# A nanobody against human MPRIP, residue by residue

The target, from human myosin phosphatase Rho-interacting protein (MPRIP): KPIYGGWLLLAPDGTDFDNPVHRSRKWQRRFFILYEHGLLRYALDEMPTTLPQGTINMNQCTDVVDGEGRTGQKFSLCILTPEKEHFIRAETKEIVSGWLEMLMVYPR

The starting binder, a 124-residue nanobody: EVQLVESGGGLVQPGGSLRLSCAASGFRFSDYAMAWYRQAPGKGRELVARIYSGGSTYYADSVKGRFTISRDNAKNTLYLQMNSLRPEDTAVYYCAAKWYTGRFDYTESAYDYWGQGTLVTVSS

The site lay across the target's strands, taking in Ile3 to Trp7, Phe31 and Ile33. It was bordered by a loop carrying Asp45, Glu46, Met47 and Pro48, and by a helix carrying Ile95. The binder's CDR3 made main-chain hydrogen bonds to the first strand, its CDR2 met the loop, and Arg28 in its CDR1 formed a salt bridge with target Glu91. Numbering is sequential along each chain and follows no antibody scheme.

All structures and binding effects here were computed, and only experiments could confirm them.

## CDR3 along the target's first strand

The first step combined p.Trp99Tyr and p.Phe104Ile, after which the predicted affinity was far higher. The binder's Trp99 had leaned on target Ile95, whereas Tyr99 lay against target Trp7. Its Phe104 had spread over target Pro2, Ile3, Tyr4, Phe31, Ile33 and Pro48. The smaller Ile104 covered just Pro2, Tyr4 and Gly5, giving up a main-chain hydrogen bond to Ile3.

Elsewhere, binder Ala33 and Tyr106 gained hydrogen bonds to target Glu46 while Gly54 lost one, binder Arg103 met target Tyr4, and binder Ser53 and Tyr100 left target Trp7. The loops seemed to have reseated, though neither replacement could be credited alone. This became the working design.

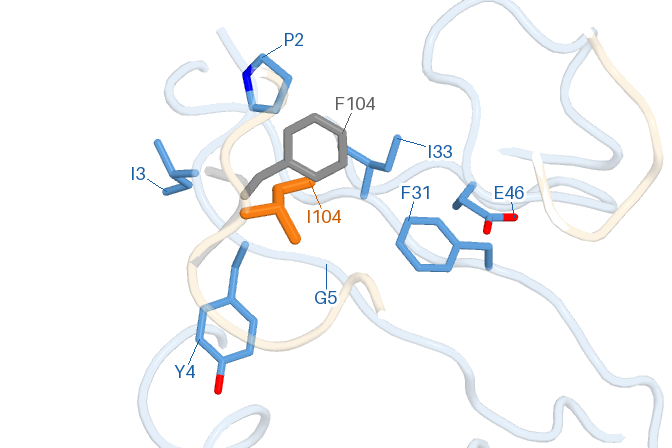
The p.Phe104Ile replacement, old side chain gray and new orange, with target residues including Pro2, Tyr4, Gly5 and Phe31 in blue. Each close-up shows one of several predicted models, with close polar atoms joined by dashes; some don't hold up in repeat predictions, and the text doesn't count them.

With p.Thr101Arg added, the binder was expected to underperform the working design. Threonine and arginine alike only grazed target Gly5 and Gly6, although binder Tyr99 gained a hydrogen bond to target Arg29. In this setting the long, charged side chain apparently found nothing useful to lie against, and it was not kept.

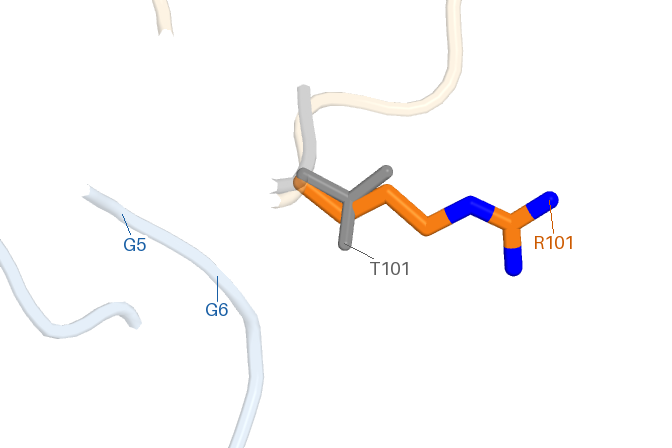
The p.Thr101Arg replacement beside target Gly5 and Gly6.

Together, p.Tyr99Leu, p.Thr101Arg and p.Ile104Leu seemed neutral for predicted binding. The binder's Leu99 hardly reached target Trp7, but Asp31 now rested on that ring, while binder Arg101 and Arg28 met target Ile95 and Arg29, respectively. Binder Leu104 traded target Pro2 for Ile33 and recovered the main-chain bond to Ile3. Those gains may have been offset as binder Arg103 left target Tyr4 and binder Ser56 lost its hydrogen bond to target Asp45. The working design stayed.

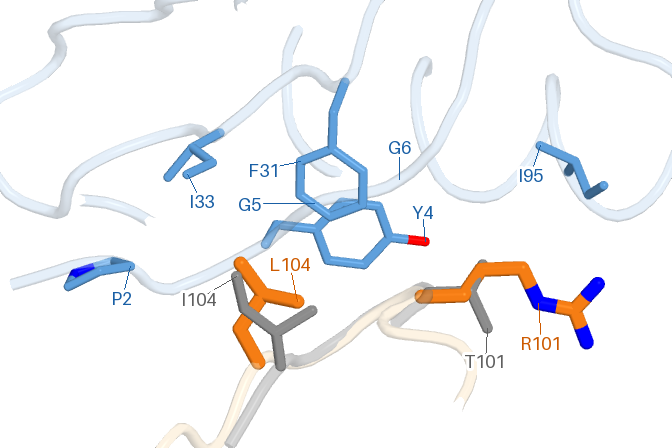
The p.Ile104Leu and p.Thr101Arg replacements among target residues including Pro2, Tyr4, Ile33 and Ile95.

For p.Tyr99Leu with p.Tyr111Phe, the computed verdict was strongly destabilizing for binding, and the pair was dropped. The binder could not be placed reliably, leaving no new contacts to read. Its Tyr99 had lain against target Trp7, while its Tyr111 had made no lasting contact. The hydroxyl at 111 might have supported CDR3 from within, but this step did not isolate it.

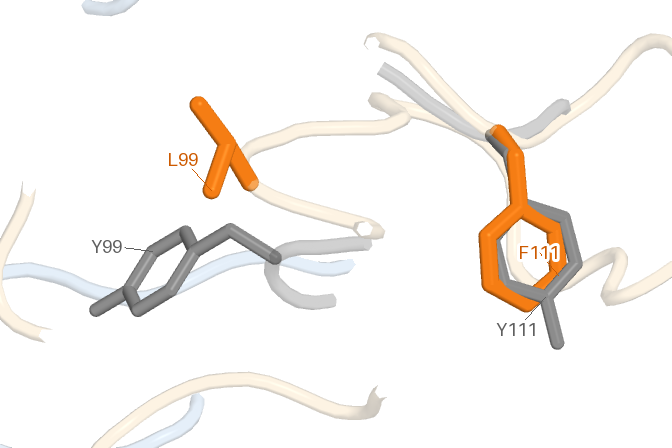
The p.Tyr99Leu and p.Tyr111Phe replacements, with the earlier binder laid onto the new pose and no target residue near enough to draw.

The mutant carrying p.Tyr99Met and p.Thr101Arg was predicted to bind much as the working design did, and was not adopted. Binder Met99 lost the tyrosine's contact with target Trp7, and binder Arg101 only skimmed target Gly5 and Gly6. Compensation may have come from binder Asp31 settling on Trp7, binder Ser30 making a backbone hydrogen bond with target Arg29, and binder Tyr52 meeting target Asp45.

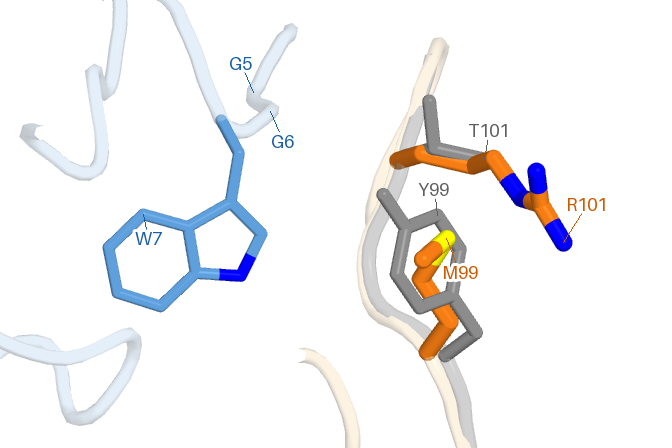
The p.Thr101Arg and p.Tyr99Met replacements with target Gly5, Gly6 and Trp7.

## The acidic loop and the helix

Following p.Ser53Asn in CDR2 and p.Tyr106Phe in CDR3, predicted binding was sharply reduced, with no dependable pose. Both original residues had held target Glu46: Ser53 hydrogen-bonded to it, and Tyr106 bonded to its backbone while resting on target Pro2 and Pro48. Phenylalanine lacks the hydroxyl for that bond, and asparagine may have been too large for the serine's place. Either could have been responsible, and neither was kept.

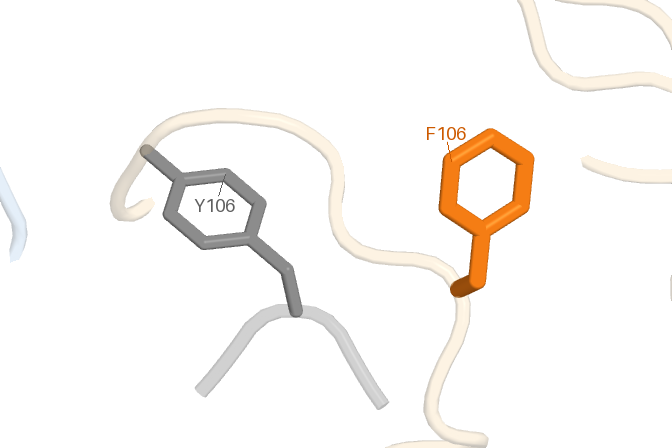
The p.Tyr106Phe replacement, with the earlier binder superposed on the new pose and no target residue within drawing range.

After p.Tyr99Leu and p.Thr101Arg, the modelled affinity was slightly higher, and both entered the working design. Binder Arg101 reached Ile95 on the target's helix, plausibly using the nonpolar stem of its side chain. Binder Leu99 largely withdrew from target Trp7 as binder Asp31 moved against it. Binder Arg28 also met target Arg29, while binder Ser56 let go of target Asp45 and Met47.

Arginine at 101 had thus looked unfavorable with Tyr99, neutral with Met99 and mildly favorable with Leu99, suggesting that these binder positions should be judged together. The earlier triple replacement differed only by Leu104, which hinted at a small preference for isoleucine there.

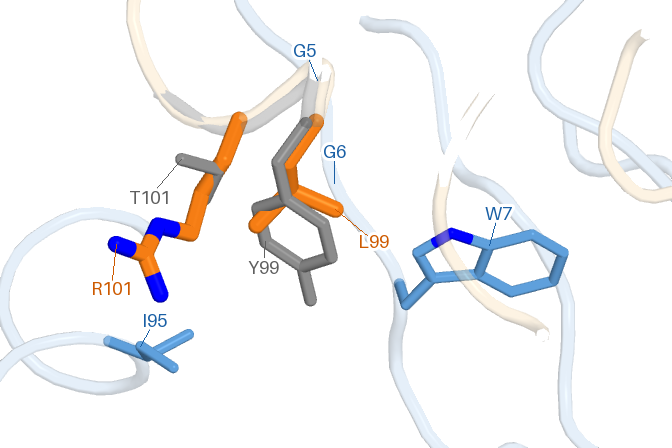
The p.Thr101Arg and p.Tyr99Leu replacements with target Gly5, Gly6, Trp7 and Ile95.

With p.Ala33Thr, p.Thr107Lys and p.Ser109Gly included, the binder was expected to track the working design closely. In CDR1, Thr33 kept alanine's backbone hydrogen bond to target Glu46 and added one through its hydroxyl. Binder Ser56 also met target Met47, and binder Ile104 reached target Ile33. CDR3 positions 107 and 109 had no settled contact before or after, so the contacts did not explain the lack of gain. The set was left behind.

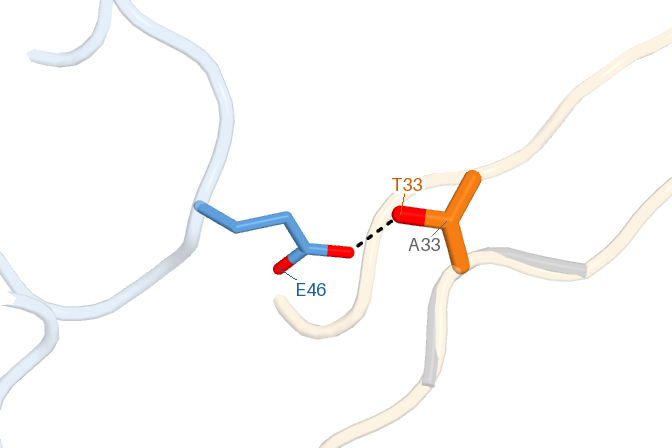
The p.Ala33Thr replacement beside target Glu46.

The combination of p.Ser30Thr, p.Ala33Thr and p.Ser109Gly seemed to hurt predicted binding badly, and was discarded. Binder Ser30 had only brushed target Trp7, and the variant gave no trustworthy pose. It differed from the preceding variant in having threonine at both 30 and 107, so a branched side chain at 30 may have disturbed CDR1, though that remained a guess.

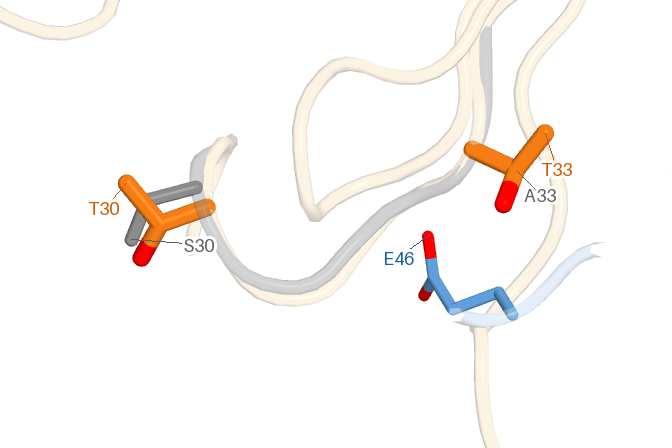
The p.Ala33Thr and p.Ser30Thr replacements with target Glu46, the earlier binder laid onto the new pose.

## The rim of the interface

On its own, p.Ser109Asp was computed to be slightly stabilizing for binding, and it joined the working design. Neither serine nor aspartate at this CDR3 position touched the target consistently. An effect on loop shape or overall charge was possible, but the contacts offered no explanation.

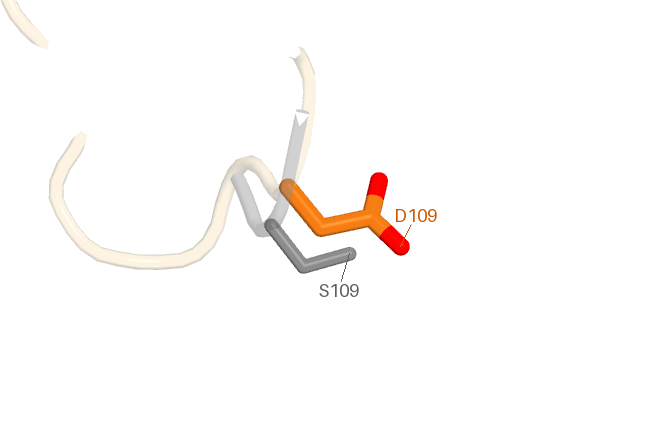
The p.Ser109Asp replacement, with no target residue close enough to draw.

The mutant with p.Ser30Tyr and p.Asp109Gly was predicted to bind less avidly than the working design, and was set aside. Where binder Ser30 had lacked a steady partner, Tyr30 lay against target Arg29 and hydrogen-bonded to it. However, CDR2 rearranged around target Asp45, with Tyr52 and Ser56 engaging it in place of Gly54, and binder Ile104 left target Pro2. These shifts, or the loss of binder Asp109, which still made no contact, may have outweighed whatever the tyrosine offered.

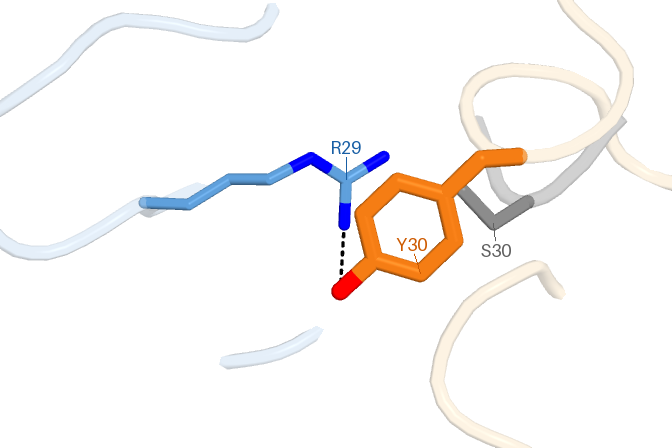
The p.Ser30Tyr replacement beside target Arg29.

## CDR3 beside target Gly5 and Ile95

Following p.Gly102Thr, modelled binding was greatly reduced, and the binder found no convincing position. Its Gly102 had formed a main-chain hydrogen bond with target Gly5. Such a close approach probably left little room for a branched side chain, or required backbone angles that glycine adopts most easily. Glycine stayed.

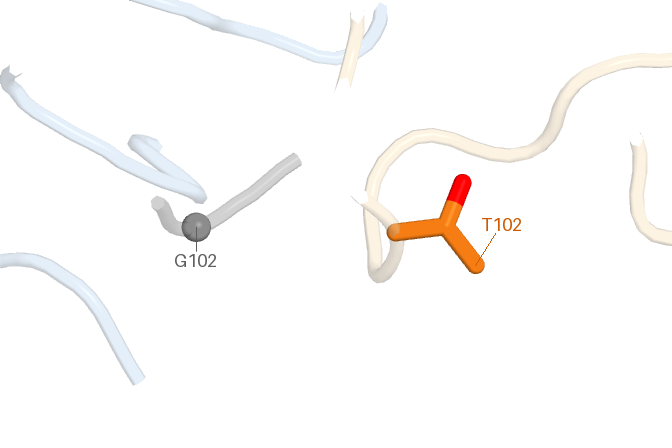
The p.Gly102Thr replacement, with the earlier binder overlaid on the new pose and no target residue near enough to show.

After p.Arg101Glu, the predicted affinity was far lower and the pose uncertain, so arginine was retained. Losing its contact with target Ile95 seemed an insufficient explanation, because binder Thr101 had been tolerated without that contact. A negative charge may have been unwelcome beside the nonpolar isoleucine, at a site that already held the target's Asp45, Glu46 and Glu91.

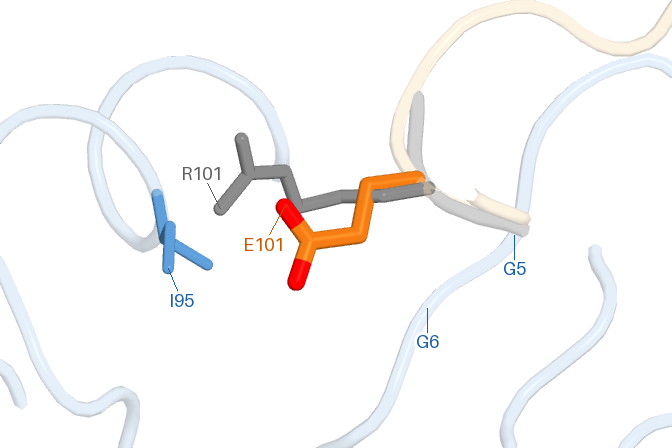
The p.Arg101Glu replacement with target Gly5, Gly6 and Ile95.

## Around target Glu46 and Pro2

With p.Ala33Thr as the only change, the binder was expected to outbind the working design, and the replacement was carried forward. Threonine preserved the backbone hydrogen bond to target Glu46 and added a side-chain bond, with no other contact changing. A small hydroxyl donor suits a carboxylate well, which probably accounted for the gain. In the earlier combinations, its companions may have masked that benefit.

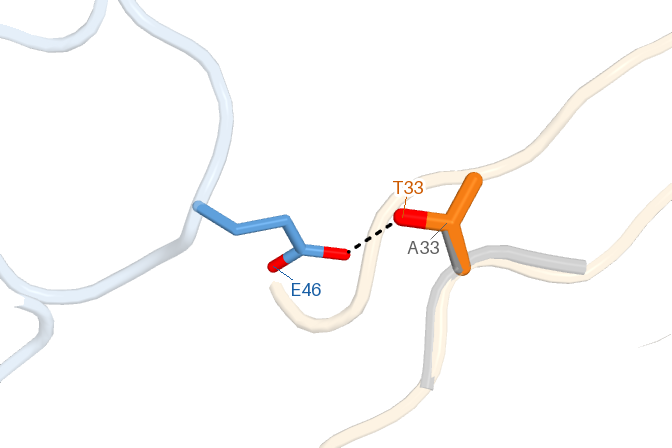
The p.Ala33Thr replacement next to target Glu46.

Pairing p.Ser30Glu with p.Thr33Ala seemed to hurt predicted binding, and neither was kept. Binder Glu30 found no lasting partner, and binder Ala33 gave up the hydroxyl bond to target Glu46. Binder Arg28 also came off target Arg29, although binder Tyr52 and Ser56 gained contacts with target Asp45. Undoing the threonine could have explained the decline by itself, so the glutamate's role stayed unclear.

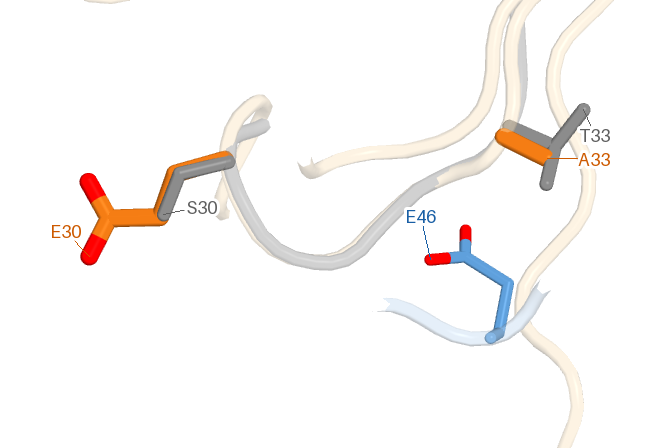
The p.Thr33Ala and p.Ser30Glu replacements with target Glu46.

For p.Ile104Leu with p.Asp109Gly, the computed verdict was destabilizing for binding, and the working design stood. Binder Leu104 again exchanged target Pro2 for Ile33. The binder's Tyr106 also left Pro2, its Arg103 left target Tyr4, and its Gly54 lost a backbone bond to target Asp45. Isoleucine, branching nearer the backbone, may have seated its neighbors better, but removing the noncontacting binder Asp109 could have contributed too.

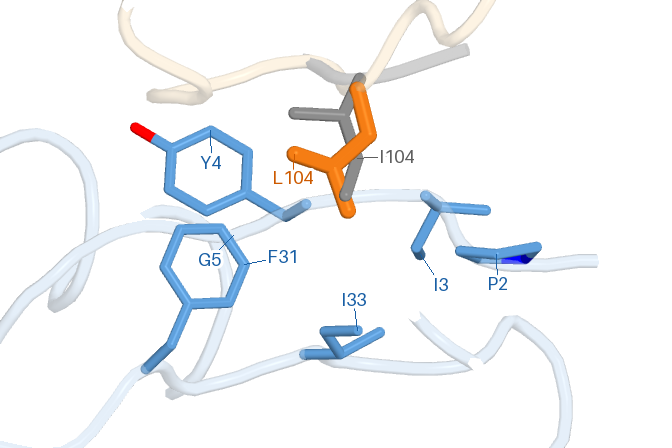
The p.Ile104Leu replacement among target Pro2, Ile3, Tyr4, Gly5, Phe31 and Ile33.

## The whole interface

The best design carried p.Ala33Thr, p.Trp99Leu, p.Thr101Arg, p.Phe104Ile and p.Ser109Asp. It was predicted to bind far better than the starting nanobody, with a confidently modelled interface.

Its sequence: EVQLVESGGGLVQPGGSLRLSCAASGFRFSDYTMAWYRQAPGKGRELVARIYSGGSTYYADSVKGRFTISRDNAKNTLYLQMNSLRPEDTAVYYCAAKLYRGRIDYTEDAYDYWGQGTLVTVSS

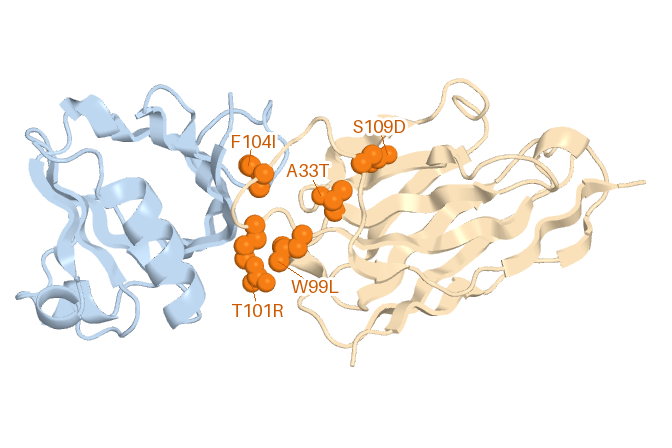
The whole final complex, target pale blue and binder pale orange, with side chains that differ from the start as orange spheres.

The predictions favored a CDR3 fitted closely to the target's first strand. That meant glycine at binder position 102 against target Gly5, isoleucine at 104 over target Pro2 and Tyr4, and arginine at 103 along target Tyr4 and Met102. Binder Arg101 on target Ile95 was modestly favored when paired with leucine at 99, as was aspartate at 109, for no visible reason.

At the acidic loop, they favored hydroxyl donors around target Glu46, supplied by binder Thr33, Ser53 and Tyr106, with Thr33 the only one tested alone. The binder's Tyr52 and Tyr100 added aromatic packing there, and its Arg28 and Asp31 formed salt bridges with target Glu91 and Arg29, though these positions were never varied.

The predictions argued most clearly against threonine at binder position 102, glutamate at 101, and Arg101 alongside Tyr99. Evidence from combined replacements also counselled against enlarging binder Ser30 or Ser53, putting leucine at 104, or removing the hydroxyls of Tyr106 and Tyr111.